# Reshaping a minibinder against a bacterial histidine phosphatase family protein

The target, a bacterial histidine phosphatase family protein: MKRELLILRHGKSDWSKPVDDFHRPLKKRGRKNAAQIGAWMNVQGIIPDIVLSSPAVRAAETARLAAEAMHFSGENIVKEKALYEAGRNELLQIVQSLPKTAGRVLLVGHNTGIDDFVLFLSEGNVAVPPDGKLMPTAALARFTISGAWGKLAPKRAKLIEIIRPRLLAKESIS

The starting minibinder, 66 residues long: SELFKIILALLRKGKNQAEVARELYLMFGSVPRNFYKVFEAAFIQYLKDNGEEMTEEDYEYSRYDT

The site had two main parts. The binder's second and third helices and the loop between them lay against a surface running from target Asn111 to Leu134. Its C-terminal tail reached a basic pocket lined by target Arg9, His10, Arg24, Arg58 and His110.

All structures and outcomes here came from computed predictions of the interface, not from measurements. Each design made two swaps in the parent, meaning the best binder up to that point. Residues belong to the binder unless marked as the target's.

## Design 1: N16Y and Y25K

Loop residue Asn16 had rested on target Gly132, and Tyr25, in helix 2, on target Leu119, Phe120 and Gly124. The pair was predicted to impair binding and was dropped. The binder adopted a different pose, with Tyr16 near the target's N-terminus and Lys25 lacking a steady partner. Lysine probably suited the hydrophobic patch poorly, though either swap could have caused the move.

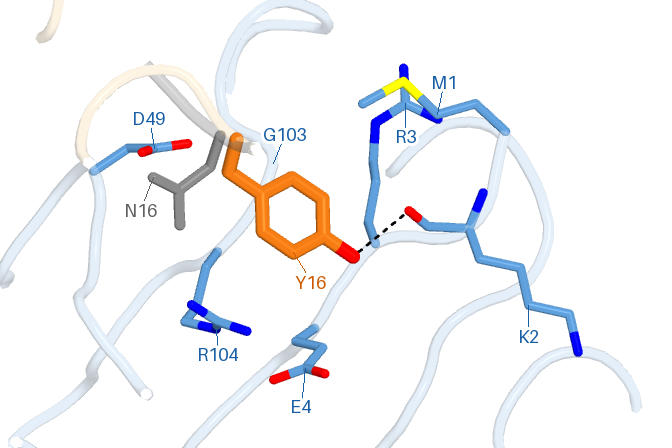
N16Y near target Met1, Lys2, Glu4 and Arg104, with the parent laid onto the new pose (old side chain gray, new orange, target residues blue). The close-ups each come from a single predicted structure, whose polar contacts are dashed; the description keeps to bonds found in a majority of the models.

## Design 2: G29N and E60Y

Gly29, in the central loop, and Glu60, in helix 4, had hydrogen-bonded through their backbones to target Arg88 and Lys133, respectively. Predicted binding hardly changed, so the parent stayed. Asn29 kept its bond, Tyr60 made no lasting contact, and Ser30 gained a hydrogen bond to target Asp116, perhaps offsetting the loss.

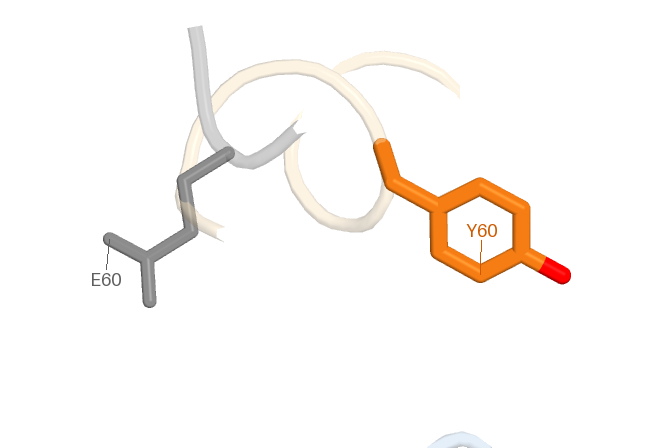
E60Y, with the parent laid onto the new pose and no target residue close enough to draw.

## Design 3: Y25V and R63M

Tyr25 had covered target Leu119 and Phe120, while Arg63, in the tail, lay against target Trp15. This design was expected to hurt binding severely and was discarded. It could not be placed reliably on the target. Short, branched valine may have been unable to replace a broad ring, but losing the arginine could also have mattered.

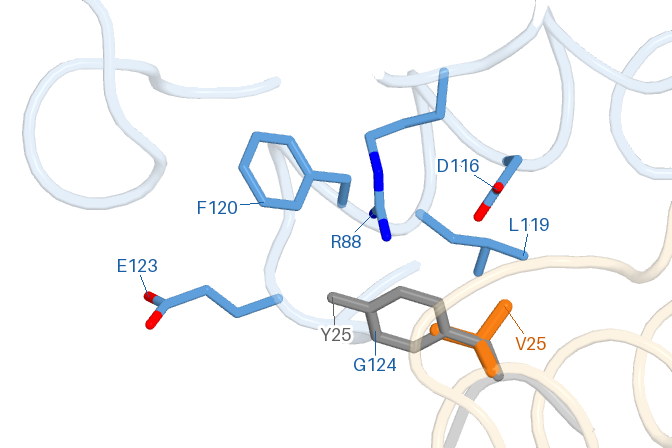
Y25V laid onto the parent's pose, near target Leu119, Phe120 and Gly124.

## Design 4: R22K and P32Y

Arg22, in helix 2, had leaned on target Leu119 and hydrogen-bonded to the backbone of target Val126; loop residue Pro32 only grazed target Thr112. The variant was predicted to bind more weakly and was set aside. Both new residues reproduced the old contacts, and Ser30 gained a bond to target Asp116, so the contacts did not explain the decline.

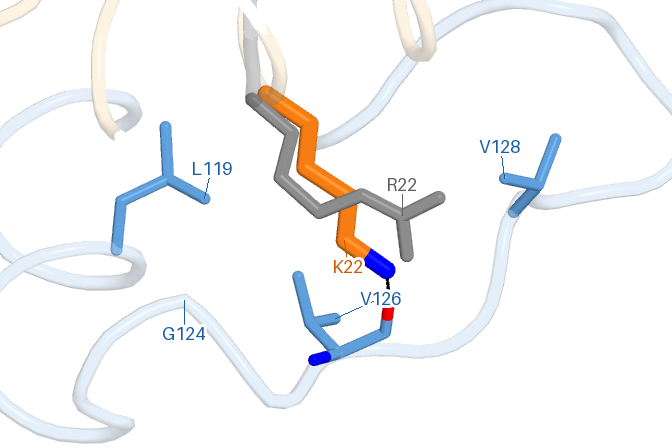
R22K beside target Leu119, Gly124, Val126 and Val128.

## Design 5: R33H and D65E

Arg33, in the central loop, had formed a salt bridge with target Glu90 and hydrogen bonds with target Glu85 and Thr112. Asp65, in the tail, had bonded to target Arg9 and Ser13, touched target Thr137 and paired with target Arg24. The swaps were predicted to be roughly neutral and were not kept.

His33 held only the backbone bond to target Thr112. Glu65 retained the hydrogen bonds and settled against target His10 and Trp15, which may have compensated for the two lost salt bridges.

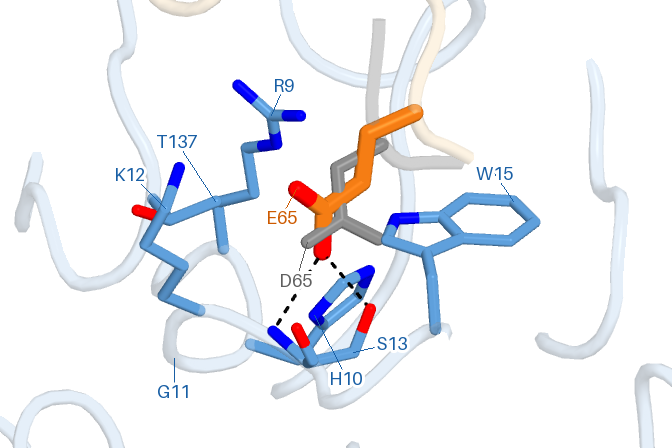
D65E among target Arg9, His10, Ser13 and Trp15.

## Design 6: Q17R and E60I

The backbones of Gln17, in helix 2, and Glu60 had bonded to target Gly132 and Lys133, respectively. Together the swaps were predicted to diminish binding, and the parent stood. Both bonds disappeared, and Arg17 sat close to the positive charge of target Lys133. Repulsion there may have helped outweigh new contacts made by Asn16, Ala18 and Arg22.

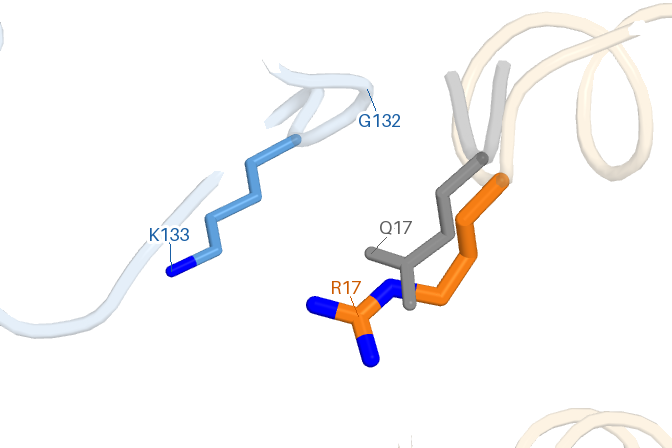
Q17R next to target Gly132 and Lys133.

## Design 7: E52I and T66V

Loop residue Glu52 had no regular partner, whereas the backbone of the terminal Thr66 bonded to target His10, Arg58 and His110. This design was predicted to bind more tightly and became the parent. Val66, similar in shape to threonine but nonpolar, kept those bonds and also lay against target Asn111. Ile52 still made no steady contact, yet an indirect contribution from it could not be excluded.

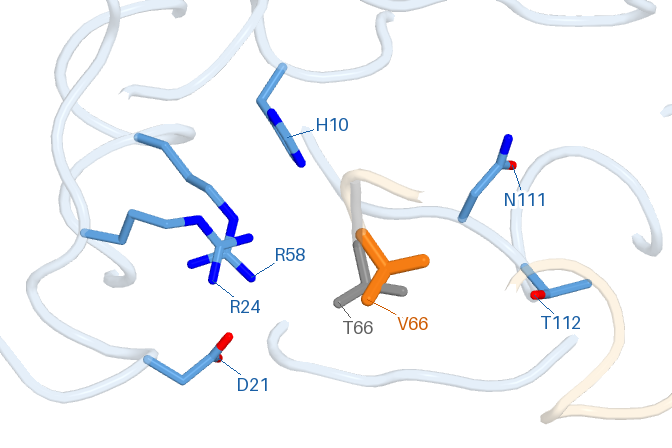
T66V among target His10, Arg58 and Asn111.

## Design 8: Y61G and Y64Q

Tyr61, in helix 4, had touched target Gly132 and bonded through its backbone to target Lys133; Tyr64, in the tail, brushed target Trp15. Removing both rings was expected to hurt, so they were retained. Gly61 disengaged, Glu60 lost its links to target Lys12 and Lys133, and Gln64 remained peripheral. Flexible glycine may have loosened the helix that positioned these contacts.

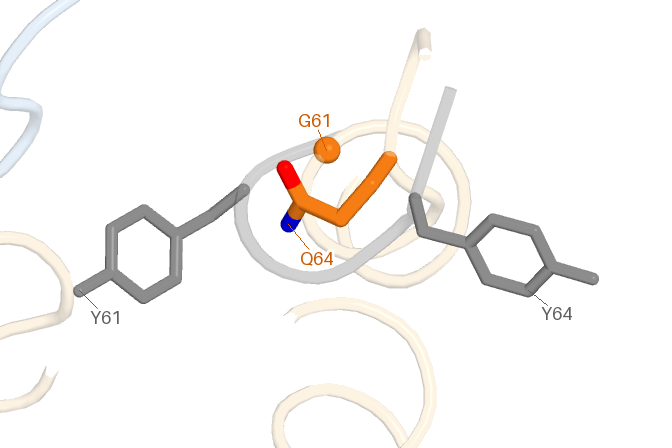
Y61G and Y64Q, with the parent laid onto the new pose and no target residue near enough to show.

## Design 9: R22Q and Y64P

Arg22 had contacted target Leu119 and Val126, and Tyr64 had skimmed target Trp15. The swaps were predicted to improve binding, and both were carried forward. The amide of Gln22 bonded to the target backbone at Gly124 as well as Val126, although Ala18 lost touch with target Pro129 and Glu60 with target Lys133. Pro64 made little contact but may have stiffened the tail. Neither swap could be credited alone.

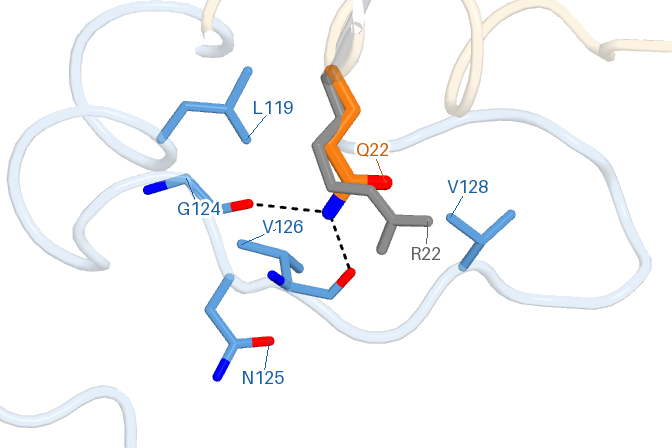
R22Q alongside target Leu119, Gly124 and Val126.

## Design 10: E60K and R63Y

In the new parent, Glu60 formed salt bridges with target Lys12 and Arg29, and Arg63 rested on target Trp15. The variant was predicted to bind far more weakly and was rejected. Lys60 found no partner, Tyr63 lay against target Lys133 instead, and the tail lost bonds to target His10, Arg24 and His110. Reversing a charge beside basic residues, removing the tryptophan contact, or both probably unsettled the tail.

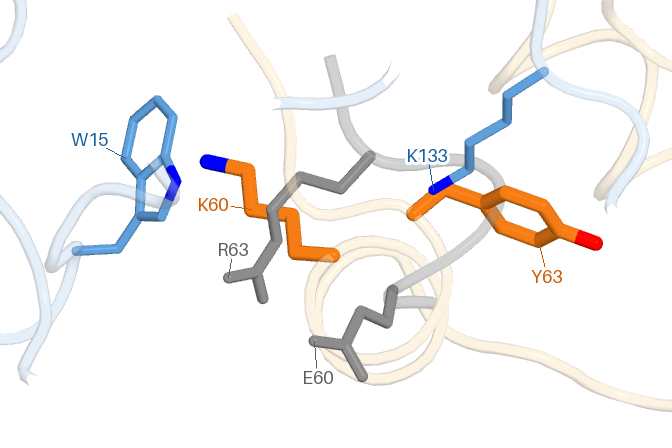
E60K and R63Y near target Trp15 and Lys133, with the parent laid onto the new pose.

## Design 11: A21I and E60I

Ala21, in helix 2, had scarcely reached target Leu119, while Glu60 paired with target Lys12 and Arg29. Two isoleucines were predicted to impair binding, leaving the parent in place. Ile21 gained contact with target Leu134, but Ile60 merely grazed target Lys12. The added hydrophobic contact apparently did not repay the lost salt bridges, and may itself have crowded the interface.

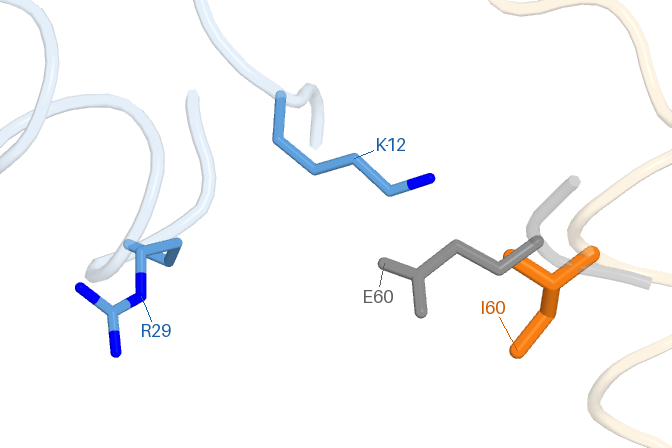
E60I near target Lys12 and Arg29.

## Design 12: Y25F and F28L

Tyr25 had lain across target Leu119, Phe120 and Gly124; Phe28, later in helix 2, had no stable target contact. The pair was predicted to boost binding, giving a new parent. Phe25 covered the same patch, suggesting that the hydroxyl was dispensable. Leu28 stayed off the target and Asp65 lost a backbone bond to target His10, so the contacts offered no clear reason for the gain.

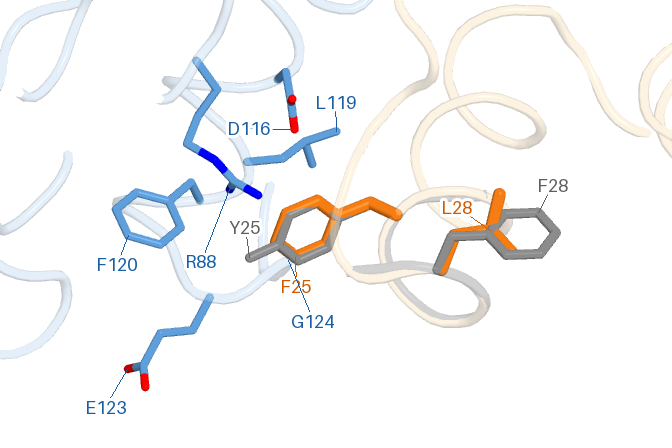
Y25F and F28L with target Leu119, Phe120 and Gly124.

## Design 13: S30E and Y59E

Ser30, in the central loop, had lightly touched target Arg88 and Asp116, and Tyr59, in helix 4, had no consistent partner. The glutamates were expected neither to help nor to hurt, and were not adopted. Glu30 approached the like charge of target Asp116, Glu59 stayed free, and Ala18 no longer nestled against target Gly132. Nearby target Arg88 may have softened the repulsion.

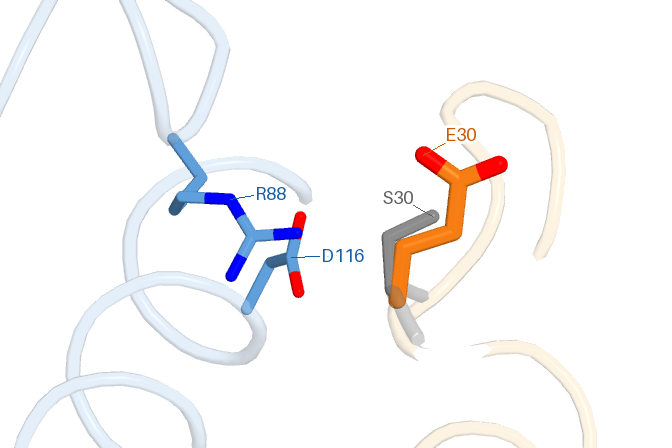
S30E near target Arg88 and Asp116.

## Design 14: S30E and E40R

The same swap at the lightly engaged Ser30 was paired with one at Glu40, a helix 3 residue without steady target contact. Predicted binding stayed about level, and the parent remained. Glu30 again neared target Asp116, and Arg40 engaged nothing. Tyr36, Tyr61 and Asp65 lost contacts with target Asp115, Lys133 and Ser13, respectively, which suggested some tolerance for small rearrangements.

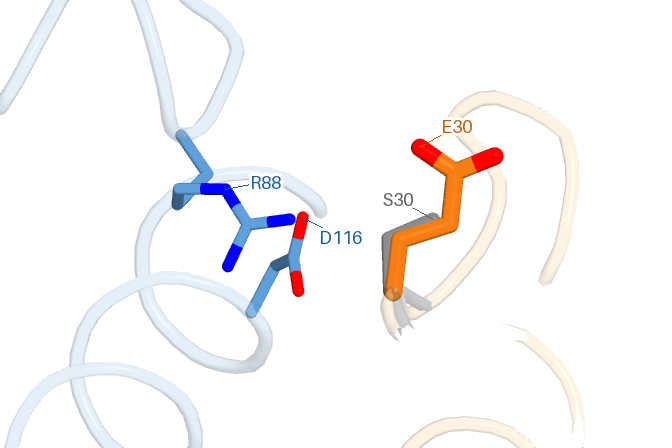
S30E with target Arg88 and Asp116 alongside.

## Design 15: Q17Y and A18L

Gln17 now only brushed target Gly132 and Lys133. Its helix 2 neighbor Ala18 was tucked against target Gly132, Lys133 and Leu134, sharing a backbone hydrogen bond with the glycine. Enlarging both was predicted to diminish binding sharply, and neither swap was kept. No dependable pose emerged. Leucine plausibly had no room where the two backbones met, although Tyr17 could have contributed.

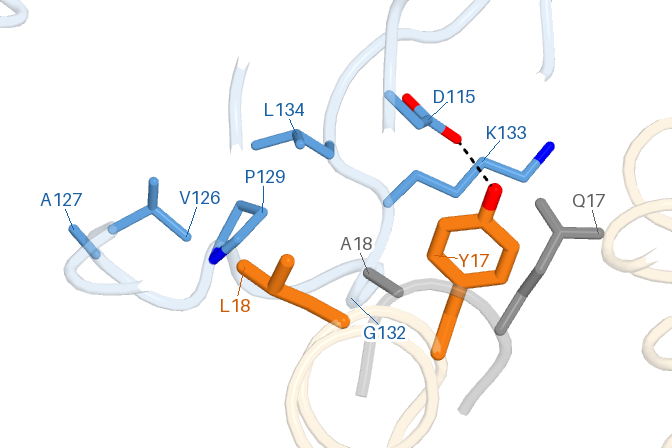
A18L and Q17Y near target Pro129, Gly132, Lys133 and Leu134.

## Design 16: A21I and D65Y

Ala21 had sat at the edge of target Leu119, while Asp65 bonded to target Arg9, Ser13 and Arg24. This combination was expected to hurt and went no further. Ile21 reached target Asp115 and Leu134, but Tyr65 lost the polar network, and Tyr36 and Tyr61 also shed contacts. A bulky neutral ring probably suited the basic pocket less well than a carboxylate, though Ile21 may have shared the blame.

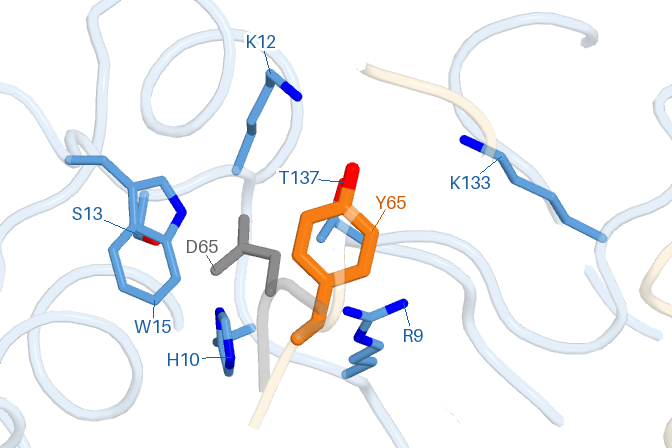
D65Y among target Arg9, His10, Ser13 and Trp15.

## Design 17: Q22R and F25Y

Both swaps restored starting residues. Gln22 had touched target Leu119 and bonded to target Gly124 and Val126, beside Phe25 on the hydrophobic patch. The design was predicted to bind about as well as the parent, which was retained. Arg22 lacked the bond to target Gly124, and Tyr25 matched the phenylalanine's contacts. The earlier gains may therefore have owed something to Pro64 and Leu28.

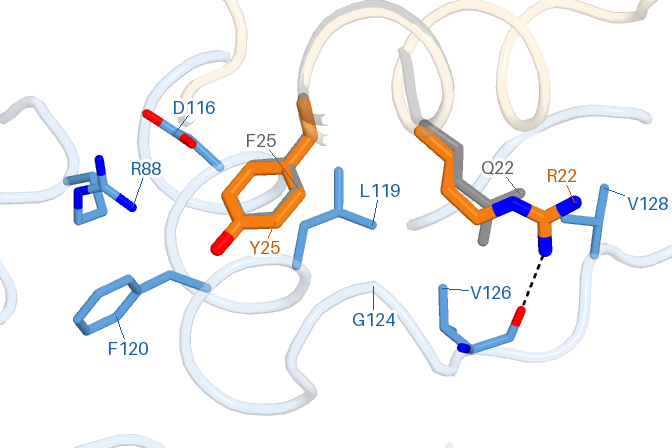
F25Y and Q22R beside target Leu119, Phe120, Gly124 and Val126.

## Design 18: F25Y and V66T

Phe25 had covered target Leu119, Phe120 and Gly124, and Val66 had occupied the basic pocket beside target Asn111. Restoring both hydroxyl groups left predicted binding essentially unchanged, and the parent stood. Both positions kept their contacts, while Asp65 gained ones with target His10 and Thr137. Shape seemed to matter more than polarity here, which cast doubt on valine as the source of the gain in design 7.

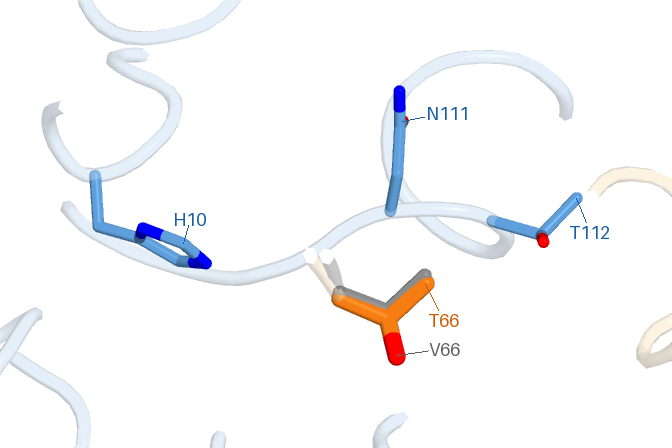
V66T near target His10, Asn111 and Thr112.

## Design 19: Q17E and F25L

Gln17 had made glancing contact with target Gly132 and Lys133, and Phe25 had spanned the patch around target Phe120. The swaps were predicted to impair binding greatly and were discarded. The binder had no trustworthy placement. Because leucine is also hydrophobic, the patch may have required a flat aromatic face, though the new charge at position 17 was not tested separately.

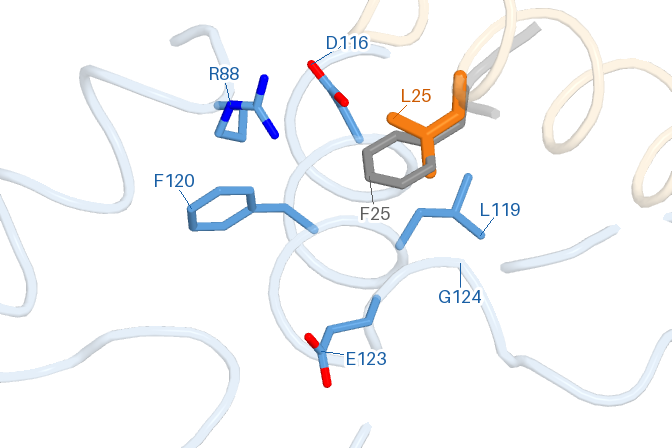
F25L laid onto the parent's pose, near target Leu119, Phe120 and Gly124.

## The final design

Design 12 was the best overall and was predicted to bind far more tightly than the start, with a confidently modelled interface. It carried R22Q, Y25F, F28L, E52I, Y64P and T66V.

Its sequence: SELFKIILALLRKGKNQAEVAQELFLMLGSVPRNFYKVFEAAFIQYLKDNGIEMTEEDYEYSRPDV

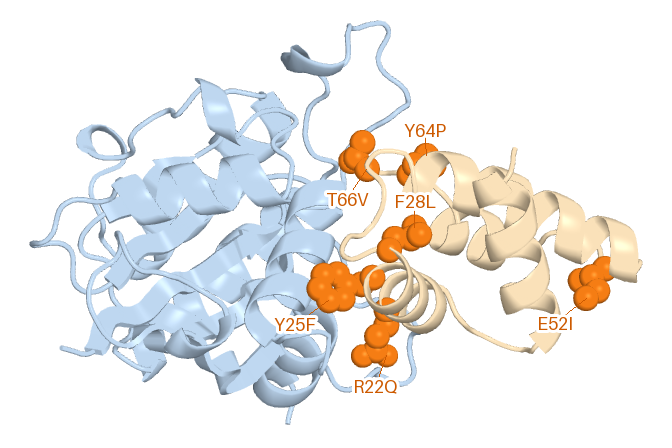
The final complex, with the target pale blue, the binder pale orange and side chains that differ from the start as orange spheres.

## What this target wanted from a binder

Because swaps came in pairs, the preferences at single positions were inferences. In helix 2, the predictions favored an aromatic ring at position 25, either phenylalanine or tyrosine, over target Leu119 and Phe120. They also favored a small residue at 18 against target Gly132, and glutamine or arginine at 22 to bond with the target backbone. Val31 and Tyr36 held the area around target Thr112, Asp115 and Asp116, but were never varied.

Toward the C-terminus, the predictions favored an acidic residue at 65 and valine or threonine at 66, whose backbone bonded into the basic pocket. They supported keeping Tyr61 by target Lys133 and Arg63 on target Trp15. Glutamate at 60 suited target Lys12, although tyrosine was tolerated early on. Positions 29, 30, 33, 40 and 59 accepted the swaps tried without predicted benefit.

The changes to avoid, on these predictions, were a nonaromatic residue at 25, extra bulk at 18 or 21, positive charge at 17 or 60, isoleucine at 60, glycine at 61, and loss of the carboxylate at 65.